# Designing a minibinder for gamma-glutamylcyclotransferase

How can a small helical protein grip a surface that mixes acidic, basic and greasy side chains? That is the problem posed by this site on gamma-glutamylcyclotransferase from Leptolyngbya, where glutamates and arginines sit alongside leucines and aromatic rings. Nothing here rests on measurement: all structures and outcomes are computed.

Target sequence: MVIRVFVYGSLKPGEVNYKRYCQGRVTSEEEAIARGDLYDFPHLGYPAMTGGSSLVYGYVLSFDDPTLLQSLDWLEEYDPHRPVEENEYYREIIEVEGCDRQPLGQAWCYLMHPDKILTLRGVQVASGKWASRQAFFPDAV

Starting binder, 73 residues: SRLDEIRNLFARLLSEFKESPSDELKKEIEDLITSLAKSGNAKYRELAEEFYRALKKNVPDYFDEDFYKRVFQ

Predicted complex (target, then binder):
Amino acid sequence: MVIRVFVYGSLKPGEVNYKRYCQGRVTSEEEAIARGDLYDFPHLGYPAMTGGSSLVYGYVLSFDDPTLLQSLDWLEEYDPHRPVEENEYYREIIEVEGCDRQPLGQAWCYLMHPDKILTLRGVQVASGKWASRQAFFPDAV
Amino acid sequence: SRLDEIRNLFARLLSEFKESPSDELKKEIEDLITSLAKSGNAKYRELAEEFYRALKKNVPDYFDEDFYKRVFQ
Repeated sequence: MVIRVFVYGSLKPGEVNYKRYCQGRVTSEEEAIARGDLYDFPHLGYPAMTGGSSLVYGYVLSFDDPTLLQSLDWLEEYDPHRPVEENEYYREIIEVEGCDRQPLGQAWCYLMHPDKILTLRGVQVASGKWASRQAFFPDAV
Repeated sequence: SRLDEIRNLFARLLSEFKESPSDELKKEIEDLITSLAKSGNAKYRELAEEFYRALKKNVPDYFDEDFYKRVFQ
């Protein structure tokens, strides 16, 4: 009934794909923290998360419409019926915490296999916090 | 390396396009991806796919599935 997705990249409130895919379709958004390791791809302008012991900061988006989840799967190039090497991300249920570090329950999360991080030349983001440079907009805009 | 030089070129084009979209920059990006994809070199084709995914994540309003099909299919 209610679908929950932990987002940490271009789907976060304030990022380009939240506006395109999520705005007007989510019932709530909550700041949240998940266990894992966060990577940036400097030449590609988006991040990925792996399993791990670090902290990743993001949001849990809640919604009722399963077609929104289908849209996110398309954006993340996840299809369980394709060979693994053709998928950009896979998704898994993970535990999430609120900003007070108390349990917030479970949510879907899009993850990337560590081998693909290496292939795409990922750089670990030690802070666990990612934002696009263009959401930042230099003074010229 | 040659691949790193190409990655740096794409990163600059993408950054410039996000800051100030134009038909000229769009064509430069399309030409770069097309030349890599149609080079006959498997590593360059992989790089072209990588760049298309970056466009989808960063500037989804400007590049569509029809572009992908023309280049990769």

Every mutation is in the binder, and each trial builds on the best design so far and is compared with it.

## Trial 1

Does p.Arg53Ala make predicted binding tighter, looser or the same?

Prediction: Much looser. In the binder's third helix, Arg53 lies against the target's Glu77 and Glu88 and forms a salt bridge with Glu88. Alanine has neither the reach nor the charge, which may explain why no reliable binding arrangement emerges. Arg53 stays.

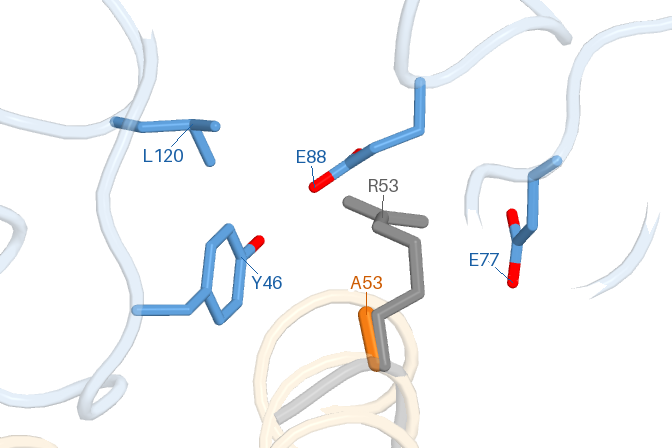
The p.Arg53Ala variant overlaid on the earlier pose near Glu77 and Glu88, with the old side chain gray, the new one orange and target residues blue. Dashes in these pictures mark polar contacts in a single prediction; some don't hold up in repeat predictions, and the text doesn't count them.

## Trial 2

With p.Leu14Gln and p.Arg53Tyr together, does modelled binding go up, go down or stay flat?

Prediction: Far down, with no dependable pose. Leu14, in the first helix, only grazes the target's His43 and Leu44. Tyrosine, like alanine, cannot supply the salt bridge at position 53, though the new glutamine may share the blame. Both are dropped.

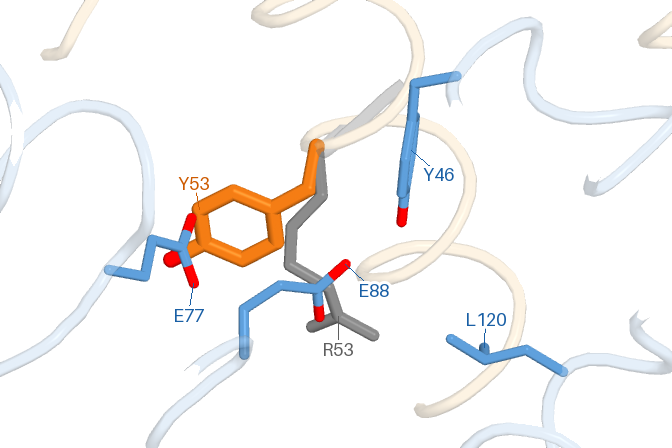
The p.Arg53Tyr site overlaid on the earlier pose, near target Glu77 and Glu88.

## Trial 3

Is p.Ala54Glu expected to be harmful or helpful?

Prediction: Very harmful, apparently. Ala54, in the third helix, rests on the target's Leu44. A larger, charged side chain probably fits poorly against that greasy neighbor, and the variant cannot be placed with confidence. Alanine stays.

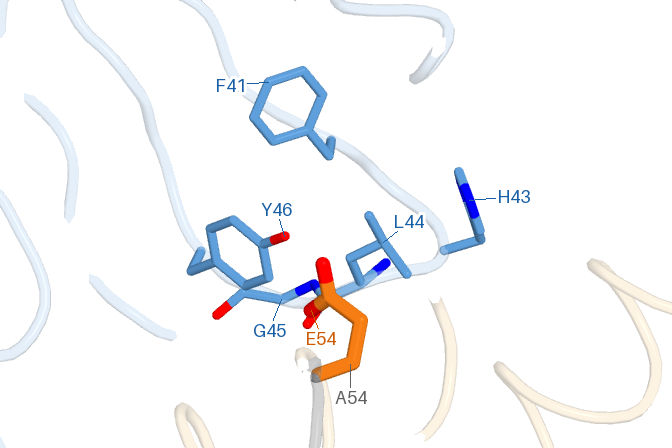
The p.Ala54Glu variant overlaid on the earlier pose, near target His43, Leu44 and Gly45.

## Trial 4

Can p.Phe51Asp with p.Lys57Glu be regarded as beneficial for predicted engagement?

Prediction: No, the pair is severely detrimental, leaving no credible pose. Both sit in the third helix, where Phe51 brushes the target's His43 and Leu44. Lys57 forms a salt bridge with the target's Glu76, hydrogen-bonds to Tyr89 and, through its backbone, to Asn17, and lies against Tyr46 and Leu75. Reversing its charge plausibly repels Glu76, but neither mutation is tested alone. Both are discarded.

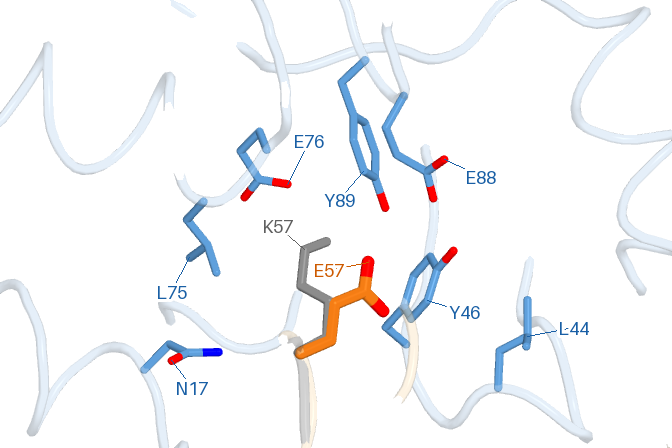
The p.Lys57Glu site overlaid on the earlier pose, among target Asn17, Tyr46, Glu76 and Tyr89.

## Trial 5

How would modelled binding shift if the binder took on p.Lys26Met and p.Val71Ile?

Prediction: It would probably strengthen. These positions, in the second and fourth helices, have no persistent target contact before or after. Elsewhere, binder Glu50 loses its hydrogen bond to His43 and its contact with Leu44, and binder Lys57 leaves Leu75. The contacts do not explain the gain. Both mutations are carried forward.

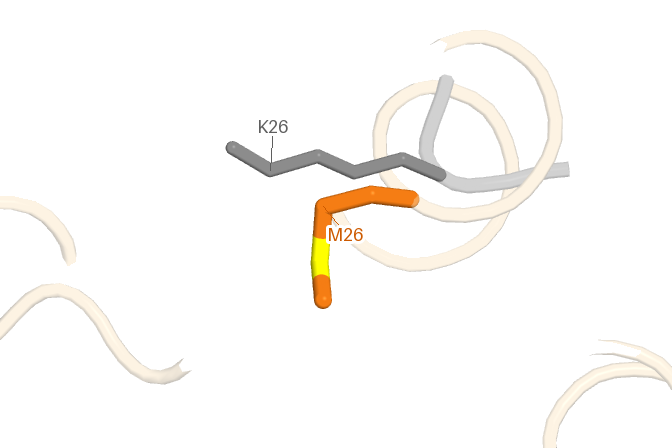
The p.Lys26Met site, with no target residue close enough to draw.

## Trial 6

If p.Phe51Asn and p.Lys56Met were made, would predicted binding suffer?

Prediction: Yes, badly, and no trustworthy pose remains. Phe51 now rests on the target's Leu44. Lys56, also in the third helix, lies against the target's Trp74 and Leu75, hydrogen-bonds to the Trp74 backbone and pairs with Glu77. Methionine cannot make those polar links, and asparagine is a poor partner for leucine, so either could be responsible. Neither is kept.

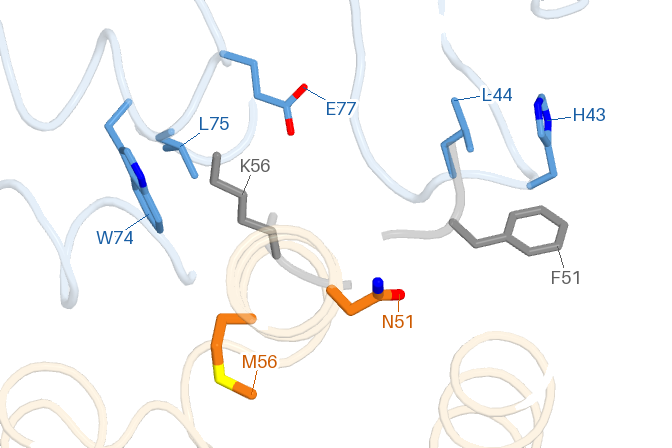
The p.Lys56Met and p.Phe51Asn sites, with target Leu44, Trp74, Leu75 and Glu77.

## Trial 7

What is the computed verdict on p.Glu50Gln with p.Phe67Met: tighter, looser or the same?

Prediction: Tighter. Position 50, in the third helix, touches the target's Leu120 as either residue, while position 67, in the fourth, has no lasting target contact either way. Removing a charge beside leucine may help, but the credit cannot be divided. Both join the best design so far.

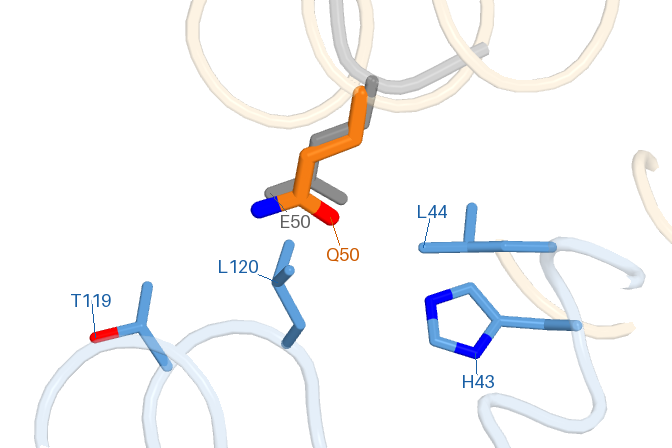
The p.Glu50Gln site, near target Thr119 and Leu120.

## Trial 8

Up, down or flat: how does p.Ala11Ser affect predicted binding?

Prediction: Essentially flat. Both small side chains rest on the target's His43 from the first helix, so the added hydroxyl seems tolerated without offering much. Alanine stays.

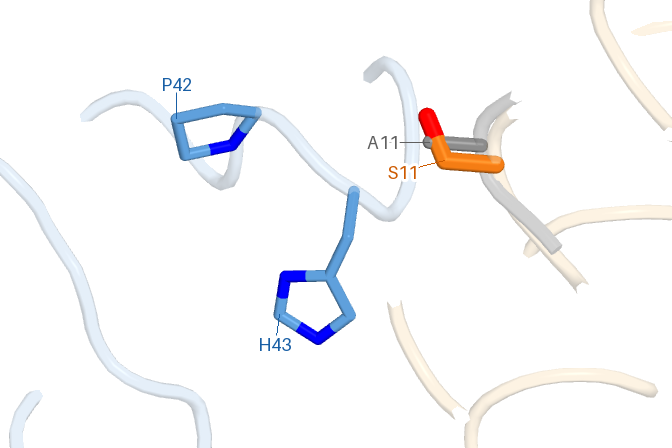
The p.Ala11Ser site, beside target Pro42 and His43.

## Trial 9

Is p.Arg12Val predicted to harm or help?

Prediction: Neither, apparently. Arg12, in the first helix, reaches the target's Pro138, whereas the shorter valine makes no regular target contact. That touch therefore looks dispensable, but the mutation is not adopted.

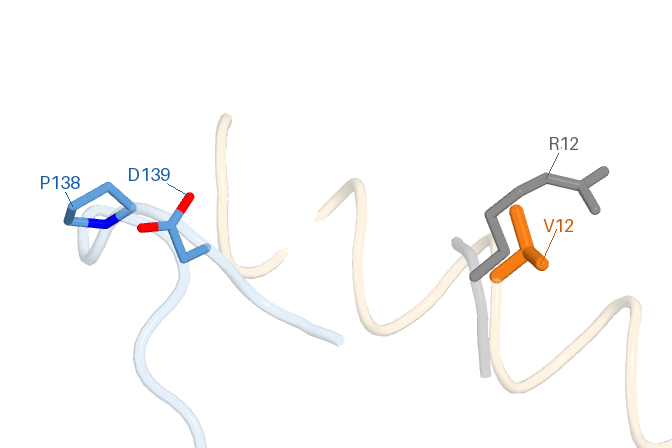
The p.Arg12Val site, near target Pro138 and Asp139.

## Trial 10

Can p.Gln50Met be expected to benefit engagement of the target?

Prediction: No, it is detrimental. Methionine keeps the contact with the target's Leu120 and adds Thr119, while binder Arg53 gains a salt bridge to Glu77. Extra contacts do not account for a decline, though perhaps this position prefers a polar tip. Gln50 stays.

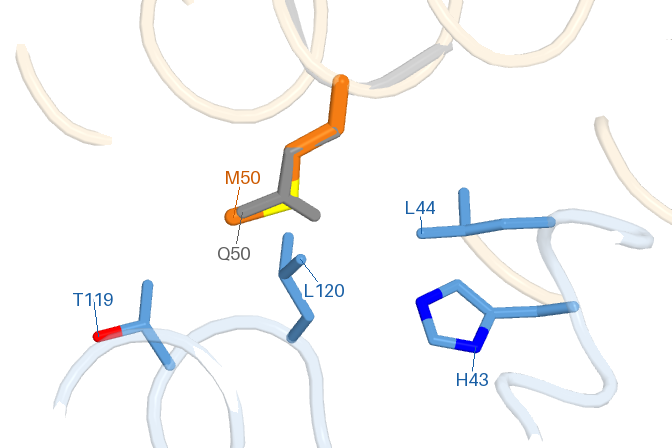
The p.Gln50Met site, beside target Thr119 and Leu120.

## Trial 11

How would computed binding shift with p.Phe10Val?

Prediction: It would likely weaken. Phe10, in the first helix, skims the target's His43 and Leu44, and valine loses even that. Binder Arg7 also leaves His43, although binder Asn58 gains contact with Phe136. The large ring may help hold the first helix in position, and it is retained.

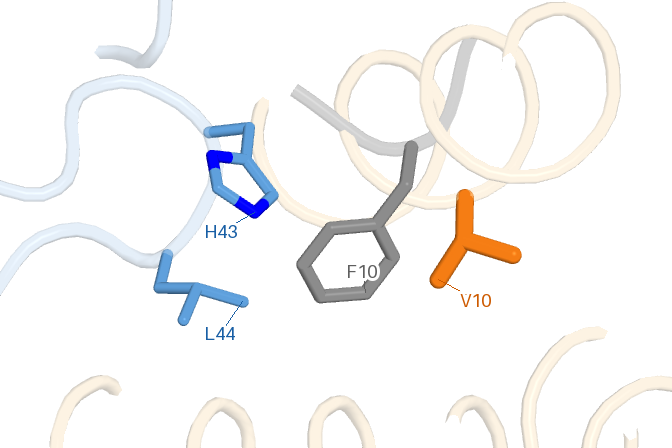
The p.Phe10Val site, near target His43 and Leu44.

## Trial 12

If p.Phe63Arg were made, would modelled binding suffer?

Prediction: Yes, it would. Phe63, in the loop after the third helix, lightly touches the target's Trp74. Arginine lies against that ring but brings a positive charge close to the target's Arg20, and repulsion may outweigh the contact. Phe63 stays.

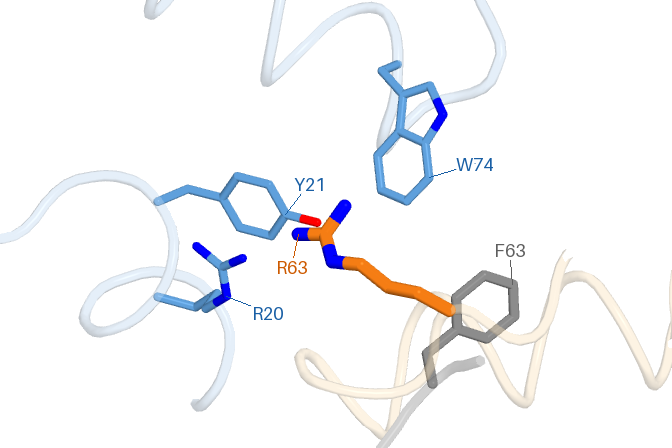
The p.Phe63Arg site, with the old binder overlaid on the new pose near target Arg20, Tyr21 and Trp74.

## Trial 13

Is predicted binding tighter, looser or the same with p.Lys43Asp?

Prediction: Tighter. The binder's position 43, in the third helix, has no sustained target contact as either residue. Binder Arg53 no longer sits near the like-charged Lys116 of the target, but that also happens in trials 8, 11 and 12 without a gain. The cause is unclear, and Asp43 is carried forward.

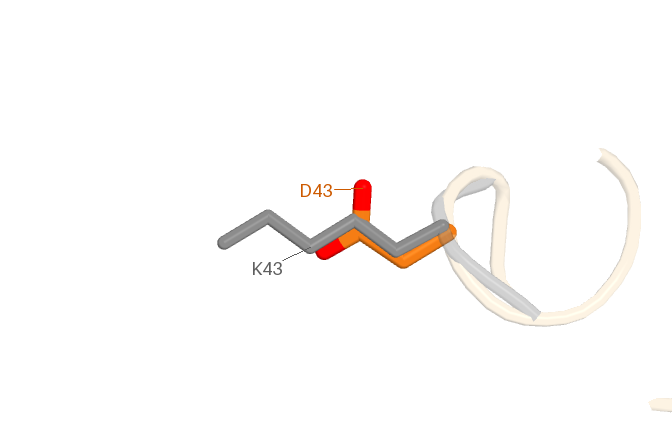
The p.Lys43Asp site, with no target residue near enough to show.

## Trial 14

Does p.Asn58Ala send computed binding up or down, or leave it flat?

Prediction: Down. At the end of the third helix, Asn58 hydrogen-bonds to the backbone of the target's Leu44 and lies against Gly45. Alanine merely grazes the target's Val16. The missing amide probably explains the loss, and Asn58 stays.

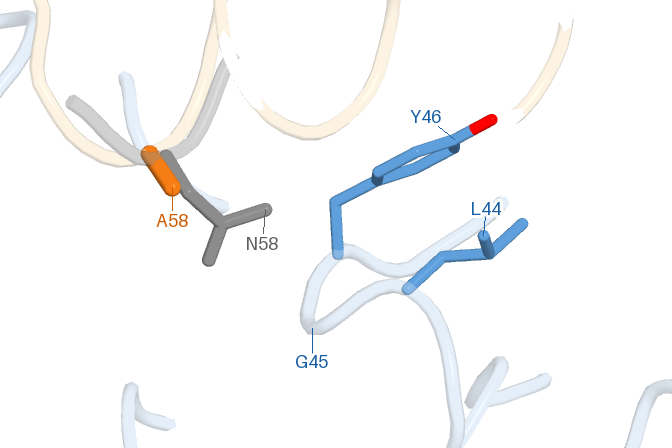
The p.Asn58Ala site, beside target Leu44, Gly45 and Tyr46.

## Trial 15

Are p.Arg7Thr and p.Phe10Gln together harmful or helpful to predicted binding?

Prediction: Very harmful, apparently. In the first helix, Arg7 touches the target's His43 and like-charged Arg121, while threonine keeps only His43. Gln10 loses the ring's light contact with His43 and Leu44. Binder Phe51 leaves Leu44 and binder Asp61 loses its salt bridge to Arg20, though binder Glu65 gains contact with Trp74. Trial 11 makes the loss of Phe10 a suspect, without clearing Thr7. Both are dropped.

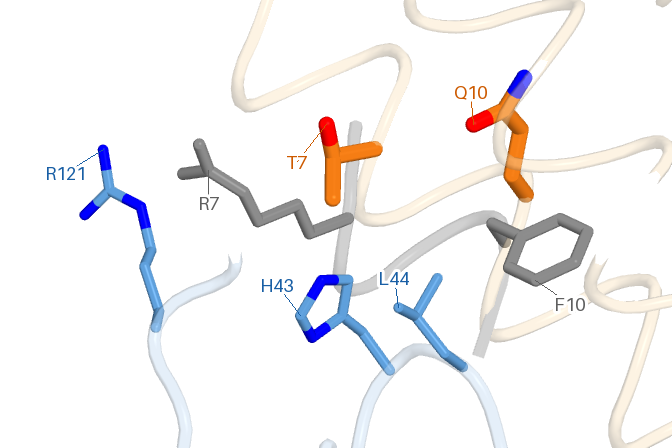
The p.Arg7Thr and p.Phe10Gln sites, with target His43, Leu44 and Arg121.

## Trial 16

Can p.Arg7Gln with p.Asp61Phe be regarded as beneficial for modelled engagement?

Prediction: No, the pair is roughly inconsequential. Gln7 keeps the target's His43 and gives up Arg121. In the loop, Phe61 trades a salt bridge with the target's Arg20 for packing against Val16, Lys19 and Arg20, and binder Glu65 again reaches Trp74. Gains and losses may cancel. Neither mutation is adopted.

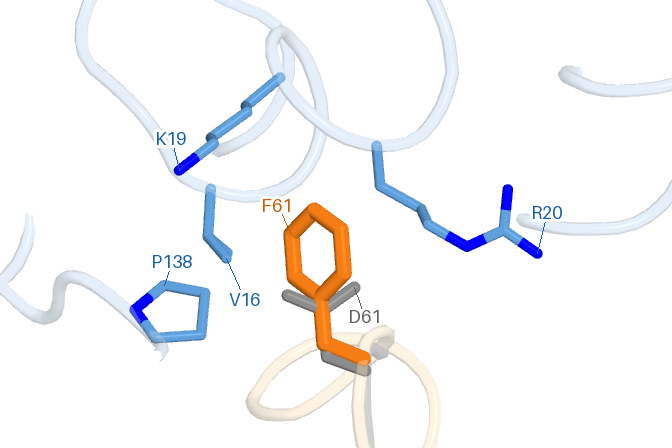
The p.Asp61Phe site, near target Val16, Lys19 and Arg20.

## What the target wants

The best design overall comes from trial 13 and carries p.Lys26Met, p.Lys43Asp, p.Glu50Gln, p.Phe67Met and p.Val71Ile. It has a confidently modelled interface and is predicted to bind far better than the start, although only one of these positions touches the target.

Final binder: SRLDEIRNLFARLLSEFKESPSDELMKEIEDLITSLAKSGNADYRELAEQFYRALKKNVPDYFDEDMYKRIFQ

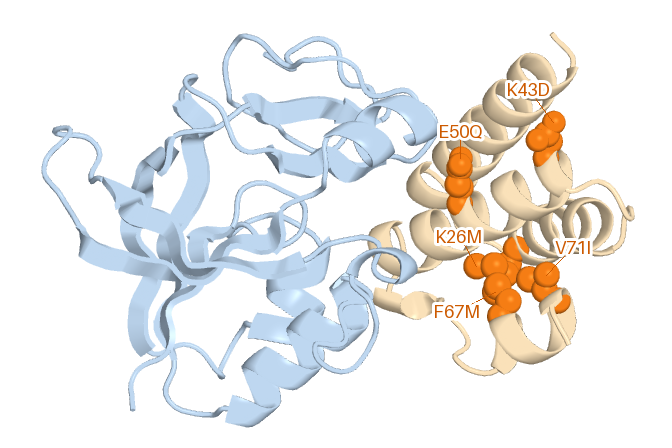
The whole final complex, with the target pale blue, the binder pale orange and side chains that differ from the start as orange spheres.

The predictions favor a third helix that offers long, positive side chains to the target's acidic patch: Arg53 for Glu77 and Glu88, Lys56 for Glu77, and Lys57 for Glu76. The lysines are altered only in paired mutations, so their individual importance is inferred. Around the target's Leu44, the models favor small Ala54, hydrophobic Phe51 and the amide of Asn58. Beside Leu120, the binder's position 50 fares better as glutamine than as methionine.

At the edges, the favored binder keeps bulky Phe10 near the target's His43 and aromatic Phe63 on Trp74, while its positions 11 and 12, and 7 and 61 as a pair, tolerate some change. The predictions argue against removing the binder's central positive charges, pressing an acid against the target's Leu44, or placing a positive charge beside its Arg20.